Client: What surface of the target does this binder cover?

Consultant: The target is a dTTP/UTP pyrophosphatase from Gammaproteobacteria. The 63-residue minibinder covers one of its helices, the loop leading into it, neighboring strands and an acidic loop. All structures and binding effects here are predicted by computation, not measured.

Client: The target sequence is: MTTLILASASPRRKELLEQIGVHFSSLAVDIDESVRSGELPAVYVERLACEKAQAGFDRSGNPDVLVLGSDTSVVIDDRILGKPSSEDEAVAMLMSLSGKEHQVMTAIAVVGSGIKASQVVTTQVKFNVLDEKTCRQYWATGEPADKAGAYGIQGLGAVFVKSLSGSYTGVVGLPLTETAALLQKHGITIWHR

The starting binder, our first working design, is: QKKRKYKYEIFRDGNFQPYPASKKIKEKEAIKRAKYARKFYLENGFDLKYVRLYDKKGNLIFE

Backbone model:
């Protein structure tokens, strides 16, 4: 019997796994999330997913667990947009996305005894044209403060998204098609009651 | 060096991995990123067949 650990404190990722009926426990991990010199955004996000899963596996001390790690980045013009540190930074991020297409890259990784697998799921997201007043009103809601790229598609920021191509759940934080396939490959039951 | 568009092709674990193009970077930086990706996949136990870098005309710049 394989026990699944989610190596994440993200409420969105917990909710997404619960949504597809997966039994799991959560373990918060803390890793160095600095971008390394010469690192492609997709490689960065995959490395972080792998490192989170590995850290969770190492910390569990249990060879019989499978650990799921994940990381999400918002990328425009090869720039990784992190979480905004201020209103002005959030507004600058949102204005840089205005009327343009950007990528949301979410990596998933599993680590277990003799198991290491990962993949990156990229979604193209197109924003409506925004003005600065709207961006400041959005910041005032508090929603963007803890979101990469200063927005969340699952909440109030949904109104900024004109269209997307790829994985909606990947944009939220955990691409469920790919996650379910990866977990089932390693013996985790989905759609548990 | 002039900033240009570059495309990456990464084939690992029996699958083609689509990566977004770099739209405005110098060739030196694009090559550095391709080299980093190759090193990352080789060092982390992926079954890497290749990392390739192409310019906008489709010329192979790095393998």

Can you tell me whether Lys32Leu damages the interface?

Consultant: No, predicted binding holds. Lys32, on the binder's helix, hydrogen-bonds to target Ser37 and rests against Ser37 and Gly38. Leucine only grazes Gly38, and binder Pro20 loses contact with target Met105. Those contacts appear dispensable, but with nothing gained, the working design stays.

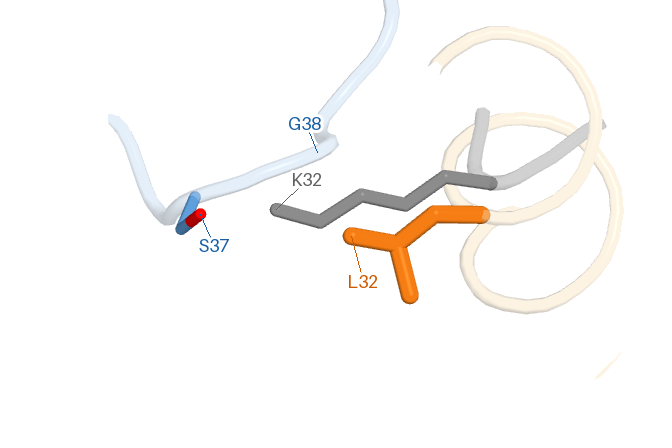
Lys32Leu beside target Ser37 and Gly38, with the old side chain gray, the new one orange and target residues blue. Each close-up shows one of several predicted models, with close polar atoms joined by dashes; a bond that most other predictions lack is treated as absent in the text.

Client: True or false: Asn15Leu changes binding very little.

Consultant: False; predicted binding improves. Asn15, on the binder's second strand, has no steady target contact, whereas leucine brushes target Gln119. Binder Asn44 also settles against target Lys116, while binder Pro20 leaves target Met105. Extra nonpolar surface at this edge may help, though the new contact is light. This variant becomes the working design.

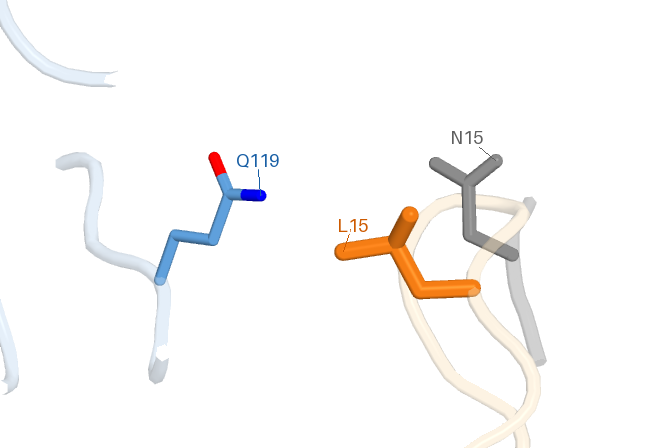
Asn15Leu with target Gln119.

Client: Should I expect Leu15His/Tyr19Trp/Phe40Val to leave binding intact, or change it?

Consultant: Expect a large change for the worse. In the working design, Leu15 brushes target Gln119. Tyr19, on the same strand, lies against target Leu40, Pro41 and Met105 and hydrogen-bonds to Asp78. Phe40, on the binder's helix, covers target Val43, Glu46 and Arg47. The variant cannot be placed reliably, so its contacts are unknown. Tryptophan lacks tyrosine's hydroxyl and valine lacks phenylalanine's reach, but no single change can be blamed.

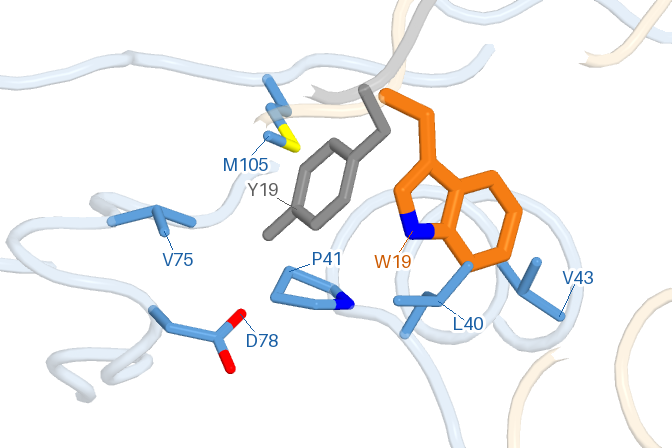
Tyr19Trp, laid onto the earlier design's pose, among target Leu40, Pro41, Asp78 and Met105.

Client: True or false: Phe40Glu strengthens binding.

Consultant: False; modelled binding gets much weaker. The glutamate forms salt bridges with target Arg36 and Arg47 and still touches Val43, but it sits against the like-charged Glu39. Binder Lys32 also lets go of target Ser37 and Gly38, although binder Tyr41 and Phe46 gain some packing. Exposed salt bridges probably cannot repay the loss of an aromatic ring plus that repulsion. Phe40 stays.

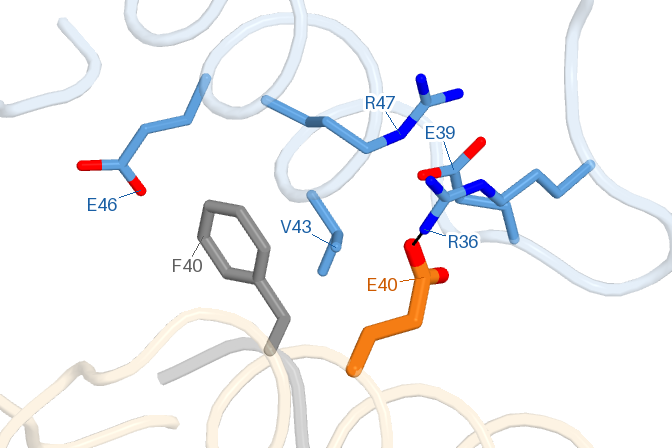
Phe40Glu amid target Arg36, Glu39, Val43, Glu46 and Arg47.

Client: Is the Lys32Asn variant a poorer binder than the working design?

Consultant: No, it is predicted to be equivalent. The shorter asparagine gives up the hydrogen bond to target Ser37 and scarcely reaches Gly38. As with leucine, this suggests that lysine's hold on that loop adds little. The change is not kept.

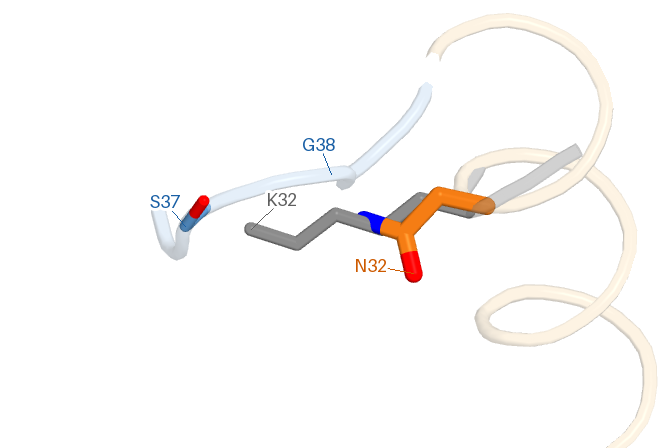
Lys32Asn next to target Ser37 and Gly38.

Client: Does Arg33Gln/Phe46Asp damage the interface?

Consultant: Yes, computed binding suffers badly. Arg33, on the binder's helix, forms a salt bridge with target Asp78; glutamine loses it while still lying against Gly38 and Leu40. Phe46, in a binder loop, rests on target Ser118, whereas aspartate puts a negative charge near target Glu46. Hydrogen bonds from binder Arg12 to the target's Ser118 backbone and from binder Tyr41 to target Glu46 disappear, and binder Asn44 trades its packing on target Lys116 for a hydrogen bond to Ser118. Both changes make the binder more negative near acidic target residues, so either could be responsible.

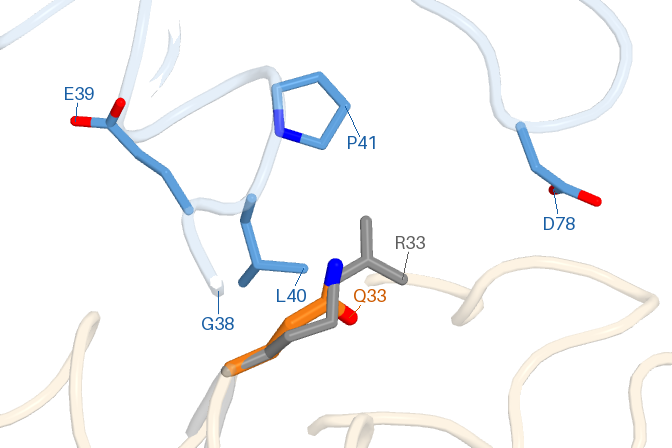
Arg33Gln with target Gly38, Leu40 and Asp78.

Client: True or false: Ala37Lys/Phe40His makes little difference to binding.

Consultant: False; predicted binding deteriorates sharply. Ala37, on the binder's helix, lightly touches target Leu40 and Val43, a turn away from binder Phe40. No dependable bound arrangement emerges for the variant. A long, charged lysine may fit that nonpolar spot poorly, and histidine is smaller and more polar than phenylalanine, but their effects cannot be separated.

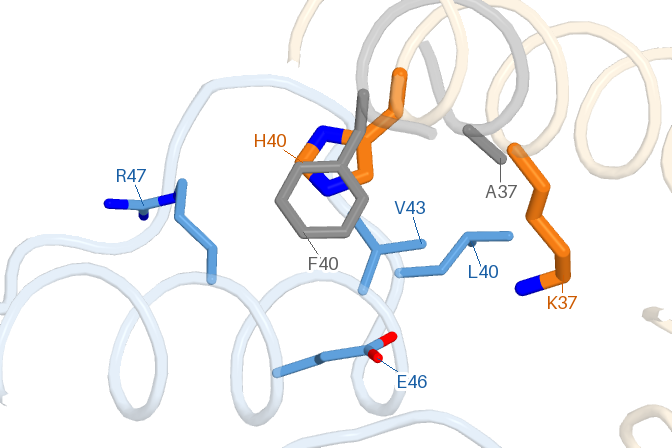
Ala37Lys/Phe40His with target Leu40, Val43, Glu46 and Arg47.

Client: Would Lys32Asp leave binding intact, or change it?

Consultant: Change it, for the worse, in the prediction. Aspartate loses target Ser37 and only skims Gly38. Binder Phe40 also stops packing against target Glu46, as does binder Asn44 against target Lys116. Since leucine and asparagine lose the Ser37 bond harmlessly, the likelier trouble is negative charge near a target loop that carries Glu39. The working design still has only Asn15Leu.

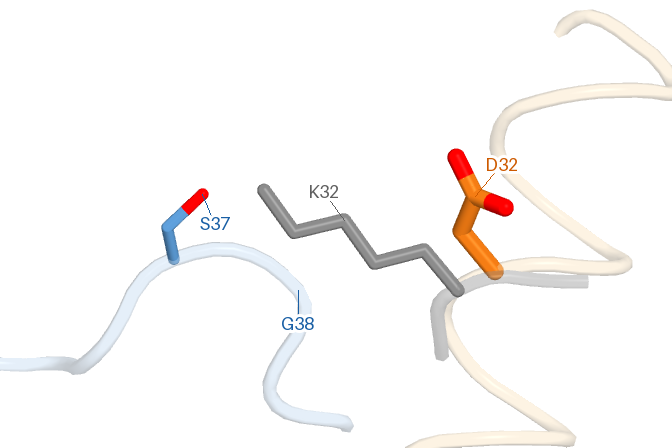
Lys32Asp beside target Ser37 and Gly38.

Client: True or false: Lys7Arg/Pro18Val strengthens binding.

Consultant: True, modelled binding improves. The positions lie on the binder's first and second strands, and neither steadily touches the target before or after. Binder Lys32 and Asn44 even lose packing against target Ser37 and Lys116, respectively, so the contacts do not explain the gain. Valine generally suits a strand better than proline and might steady the fold, but neither change is tried alone. Both join the working design.

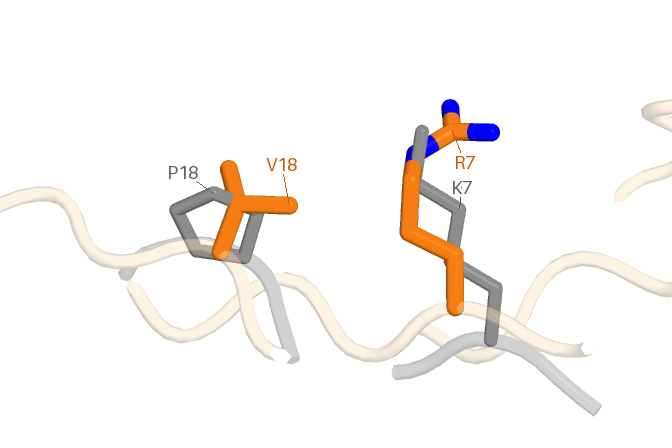
Lys7Arg/Pro18Val, with no target residue close enough to draw.

Client: Is Arg12Lys/Ser22Thr a poorer binder than that design?

Consultant: Yes, it is predicted to be poorer. On the binder's first strand, lysine keeps Arg12's salt bridge to target Glu46 and its hydrogen bond to the Ser118 backbone. In a binder loop, threonine keeps Ser22's backbone hydrogen bond to target Asp78 but loses its packing against Asp77 and Asp78. That loss may matter, or arginine's broad charged tip may serve two partners better than lysine's. Neither change is kept.

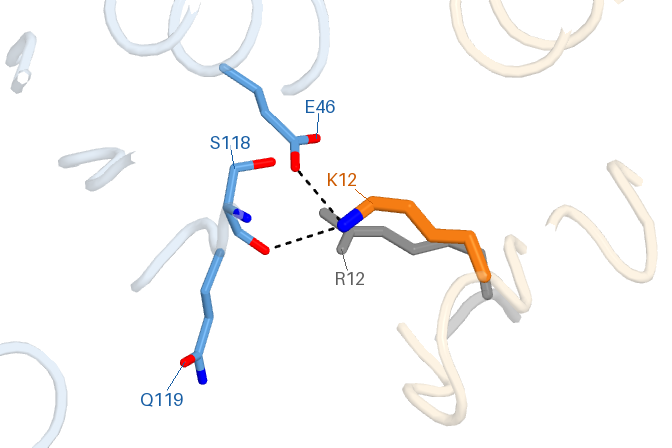
Arg12Lys with target Glu46, Ser118 and Gln119.

Client: Can you say whether Pro20Tyr/Lys32Asp harms the interface?

Consultant: No, binding is expected to hold. At binder loop position 20, tyrosine only grazes target Asp78, as proline does. Asp32 again loses the bond to target Ser37 and most contact with Gly38. Its earlier penalty may be offset by the tyrosine or by the newer working design; the contacts do not say which. The working design stays.

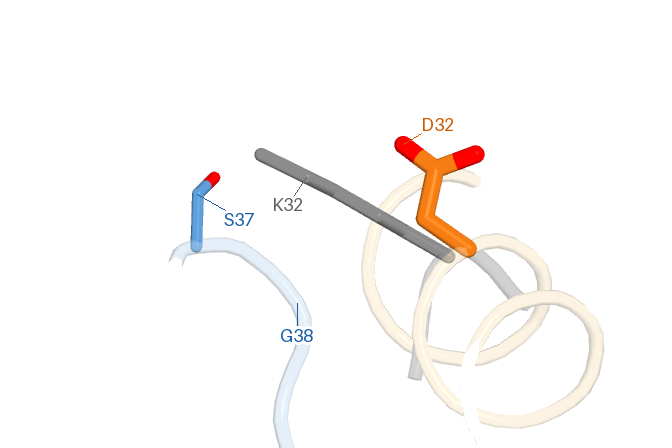
Lys32Asp near target Ser37 and Gly38.

Client: True or false: Ile10Val/Tyr36Glu changes binding very little.

Consultant: False; computed binding deteriorates. Tyr36, on the binder's helix, spreads over target Arg36, Gly38, Glu39 and Val43 and hydrogen-bonds to Glu39. Glutamate retains only Gly38. On the first strand, valine loses Ile10's faint touch on target Leu40, and binder Leu15 comes away from target Gln119. Replacing a broad ring with an acid is the likeliest cause, though it is not isolated.

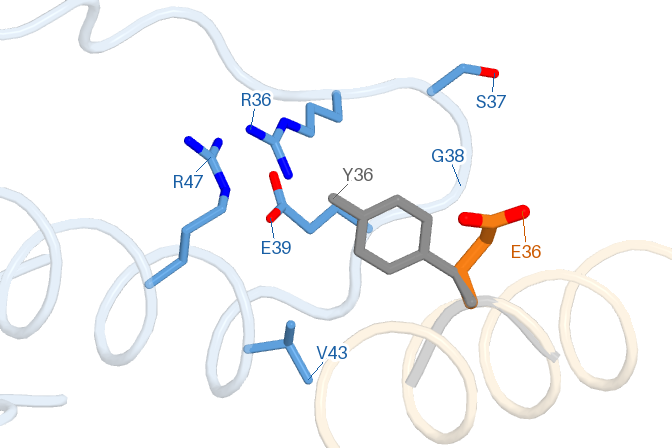
Tyr36Glu with target Arg36, Gly38, Glu39 and Val43.

Client: Should I expect Glu29Pro/Arg33Leu to preserve binding, or alter it?

Consultant: Expect it to become far worse. Both sit on the binder's helix, where Glu29 just reaches target Gly38, and Arg33 lies along target Gly38 and Leu40 and pairs with Asp78. The variant has no trustworthy placement on the target. Proline may disturb the helix, and leucine cannot make the salt bridge, so either could contribute.

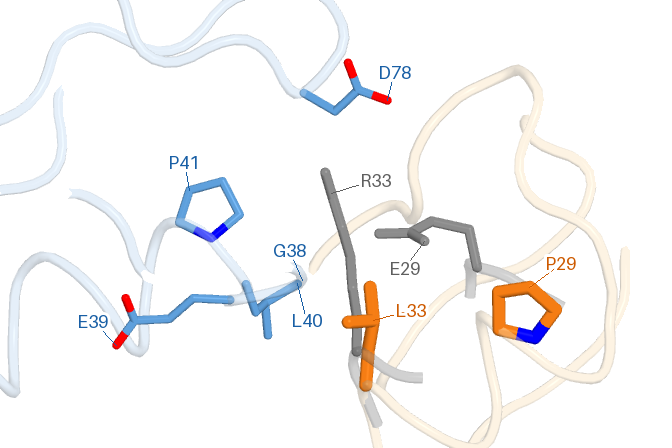
Glu29Pro/Arg33Leu with target Gly38, Leu40 and Asp78.

Client: True or false: Ile25Met strengthens binding.

Consultant: False; predicted binding is essentially unchanged. Either side chain in this binder loop only brushes target Asp78. Target Asp77 gains a salt bridge with binder Arg4 and a hydrogen bond from the backbone of binder Lys23, but binder Ser22 loses its bond to target Asp78, and binder Leu15 leaves target Gln119. These shifts may cancel, and the variant is set aside.

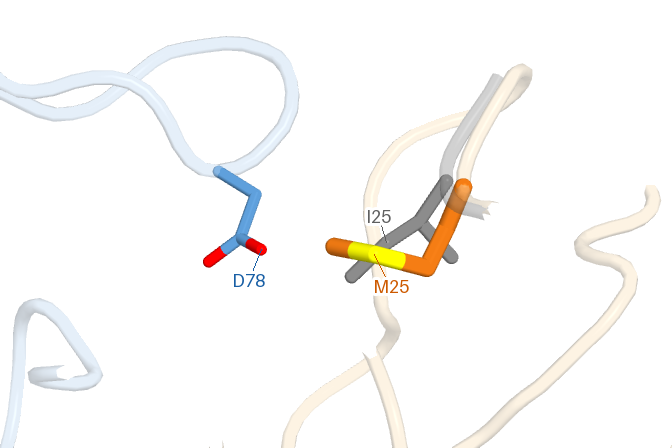
Ile25Met beside target Asp78.

Client: Does Ile25Lys/Ala37Ile make a poorer binder than the working design?

Consultant: Yes, a much poorer one, as modelled. Lys25 has no steady target contact, while Ile37 presses against target Leu40 and Val43. Binder Tyr19, Arg33 and Tyr36 gain contacts, but Leu15, Ser22 and Lys32 lose theirs with target Gln119, Asp77 and Ser37, respectively. Despite the added packing, isoleucine may be too bulky for the helix to seat well. That would fit the Ala37Lys variant too, though both carry a second change. Ala37 stays.

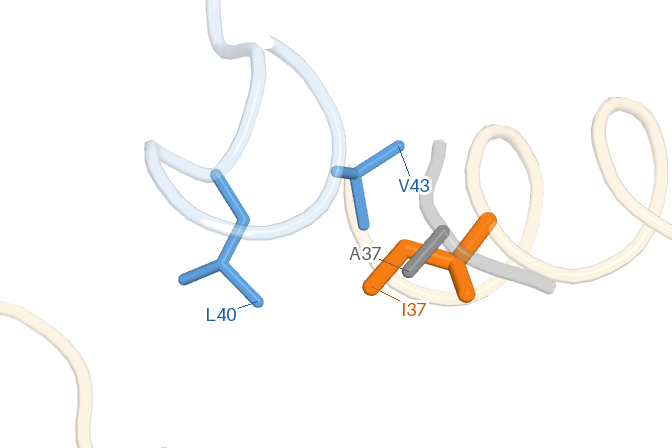
Ala37Ile with target Leu40 and Val43.

Client: Would Lys5Arg/Ala21Lys/Ile25Met damage the interface?

Consultant: No, it benefits predicted binding. All three lie in binder loops. Position 5 has no steady target contact either way, Lys21 loses alanine's light touch on target Asp78, and Met25 grazes Asp78 as isoleucine does. Nearby, binder Tyr19 shifts from target Ala42 onto Leu40 and Pro41 and hydrogen-bonds to Asp78, while binder Ser22 releases target Asp77 and Asp78. The reseated tyrosine, or added positive charge near that acidic loop, may explain the gain. Ile25Met alone is neutral, so the other changes or the combination presumably matter. All three are kept.

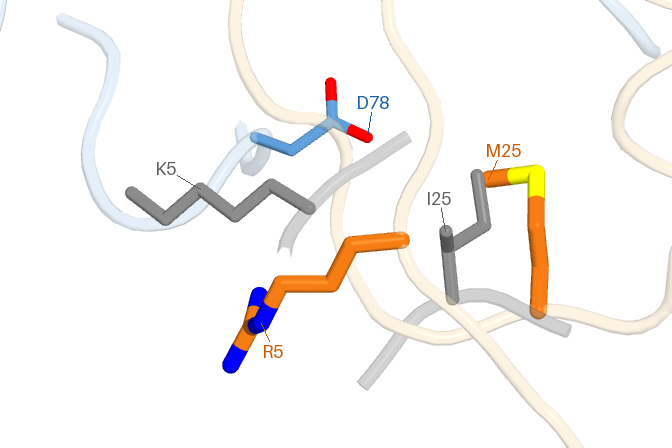
Lys5Arg and Ile25Met with target Asp78.

Client: Which design is best overall?

Consultant: The one carrying Lys5Arg/Lys7Arg/Asn15Leu/Pro18Val/Ala21Lys/Ile25Met. It is predicted to bind far better than the start, with a confidently modelled interface.

Its sequence is: QKKRRYRYEIFRDGLFQVYPKSKKMKEKEAIKRAKYARKFYLENGFDLKYVRLYDKKGNLIFE

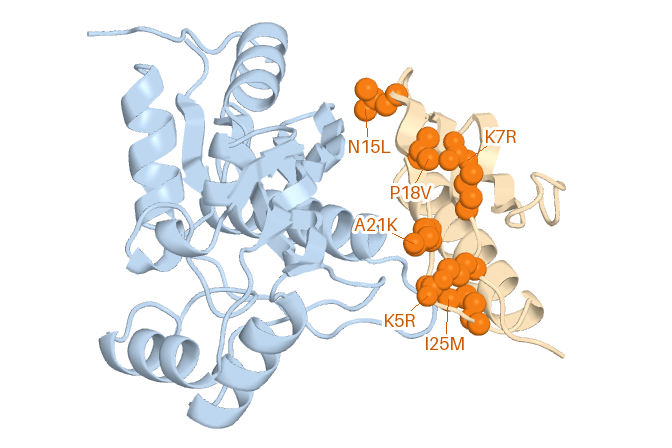
The whole final complex, with the target pale blue, the binder pale orange and side chains that differ from the start as orange spheres.

Client: What does this target want from a binder?

Consultant: The predictions favor aromatic side chains over the patch around target Leu40 and Val43: Phe40 and Tyr36 on the binder's helix, and Tyr19 on its second strand. Around them, they favor partners for the target's acids, with binder Arg33 and Tyr19 meeting target Asp78, and binder Arg12 and Tyr41 meeting target Glu46. The case for Phe40 is the most direct, because it is changed alone; the others rest on contacts or combined changes.

The predicted gains come from outside that core, through leucine at binder position 15 and grouped strand and loop changes that hardly touch the target. Position 32 accepts lysine, leucine or asparagine. The predictions argue against an acid at binder position 40, probably at 36 and 46, and sometimes at 32. More tentatively, they favor keeping position 37 small and proline out of the helix.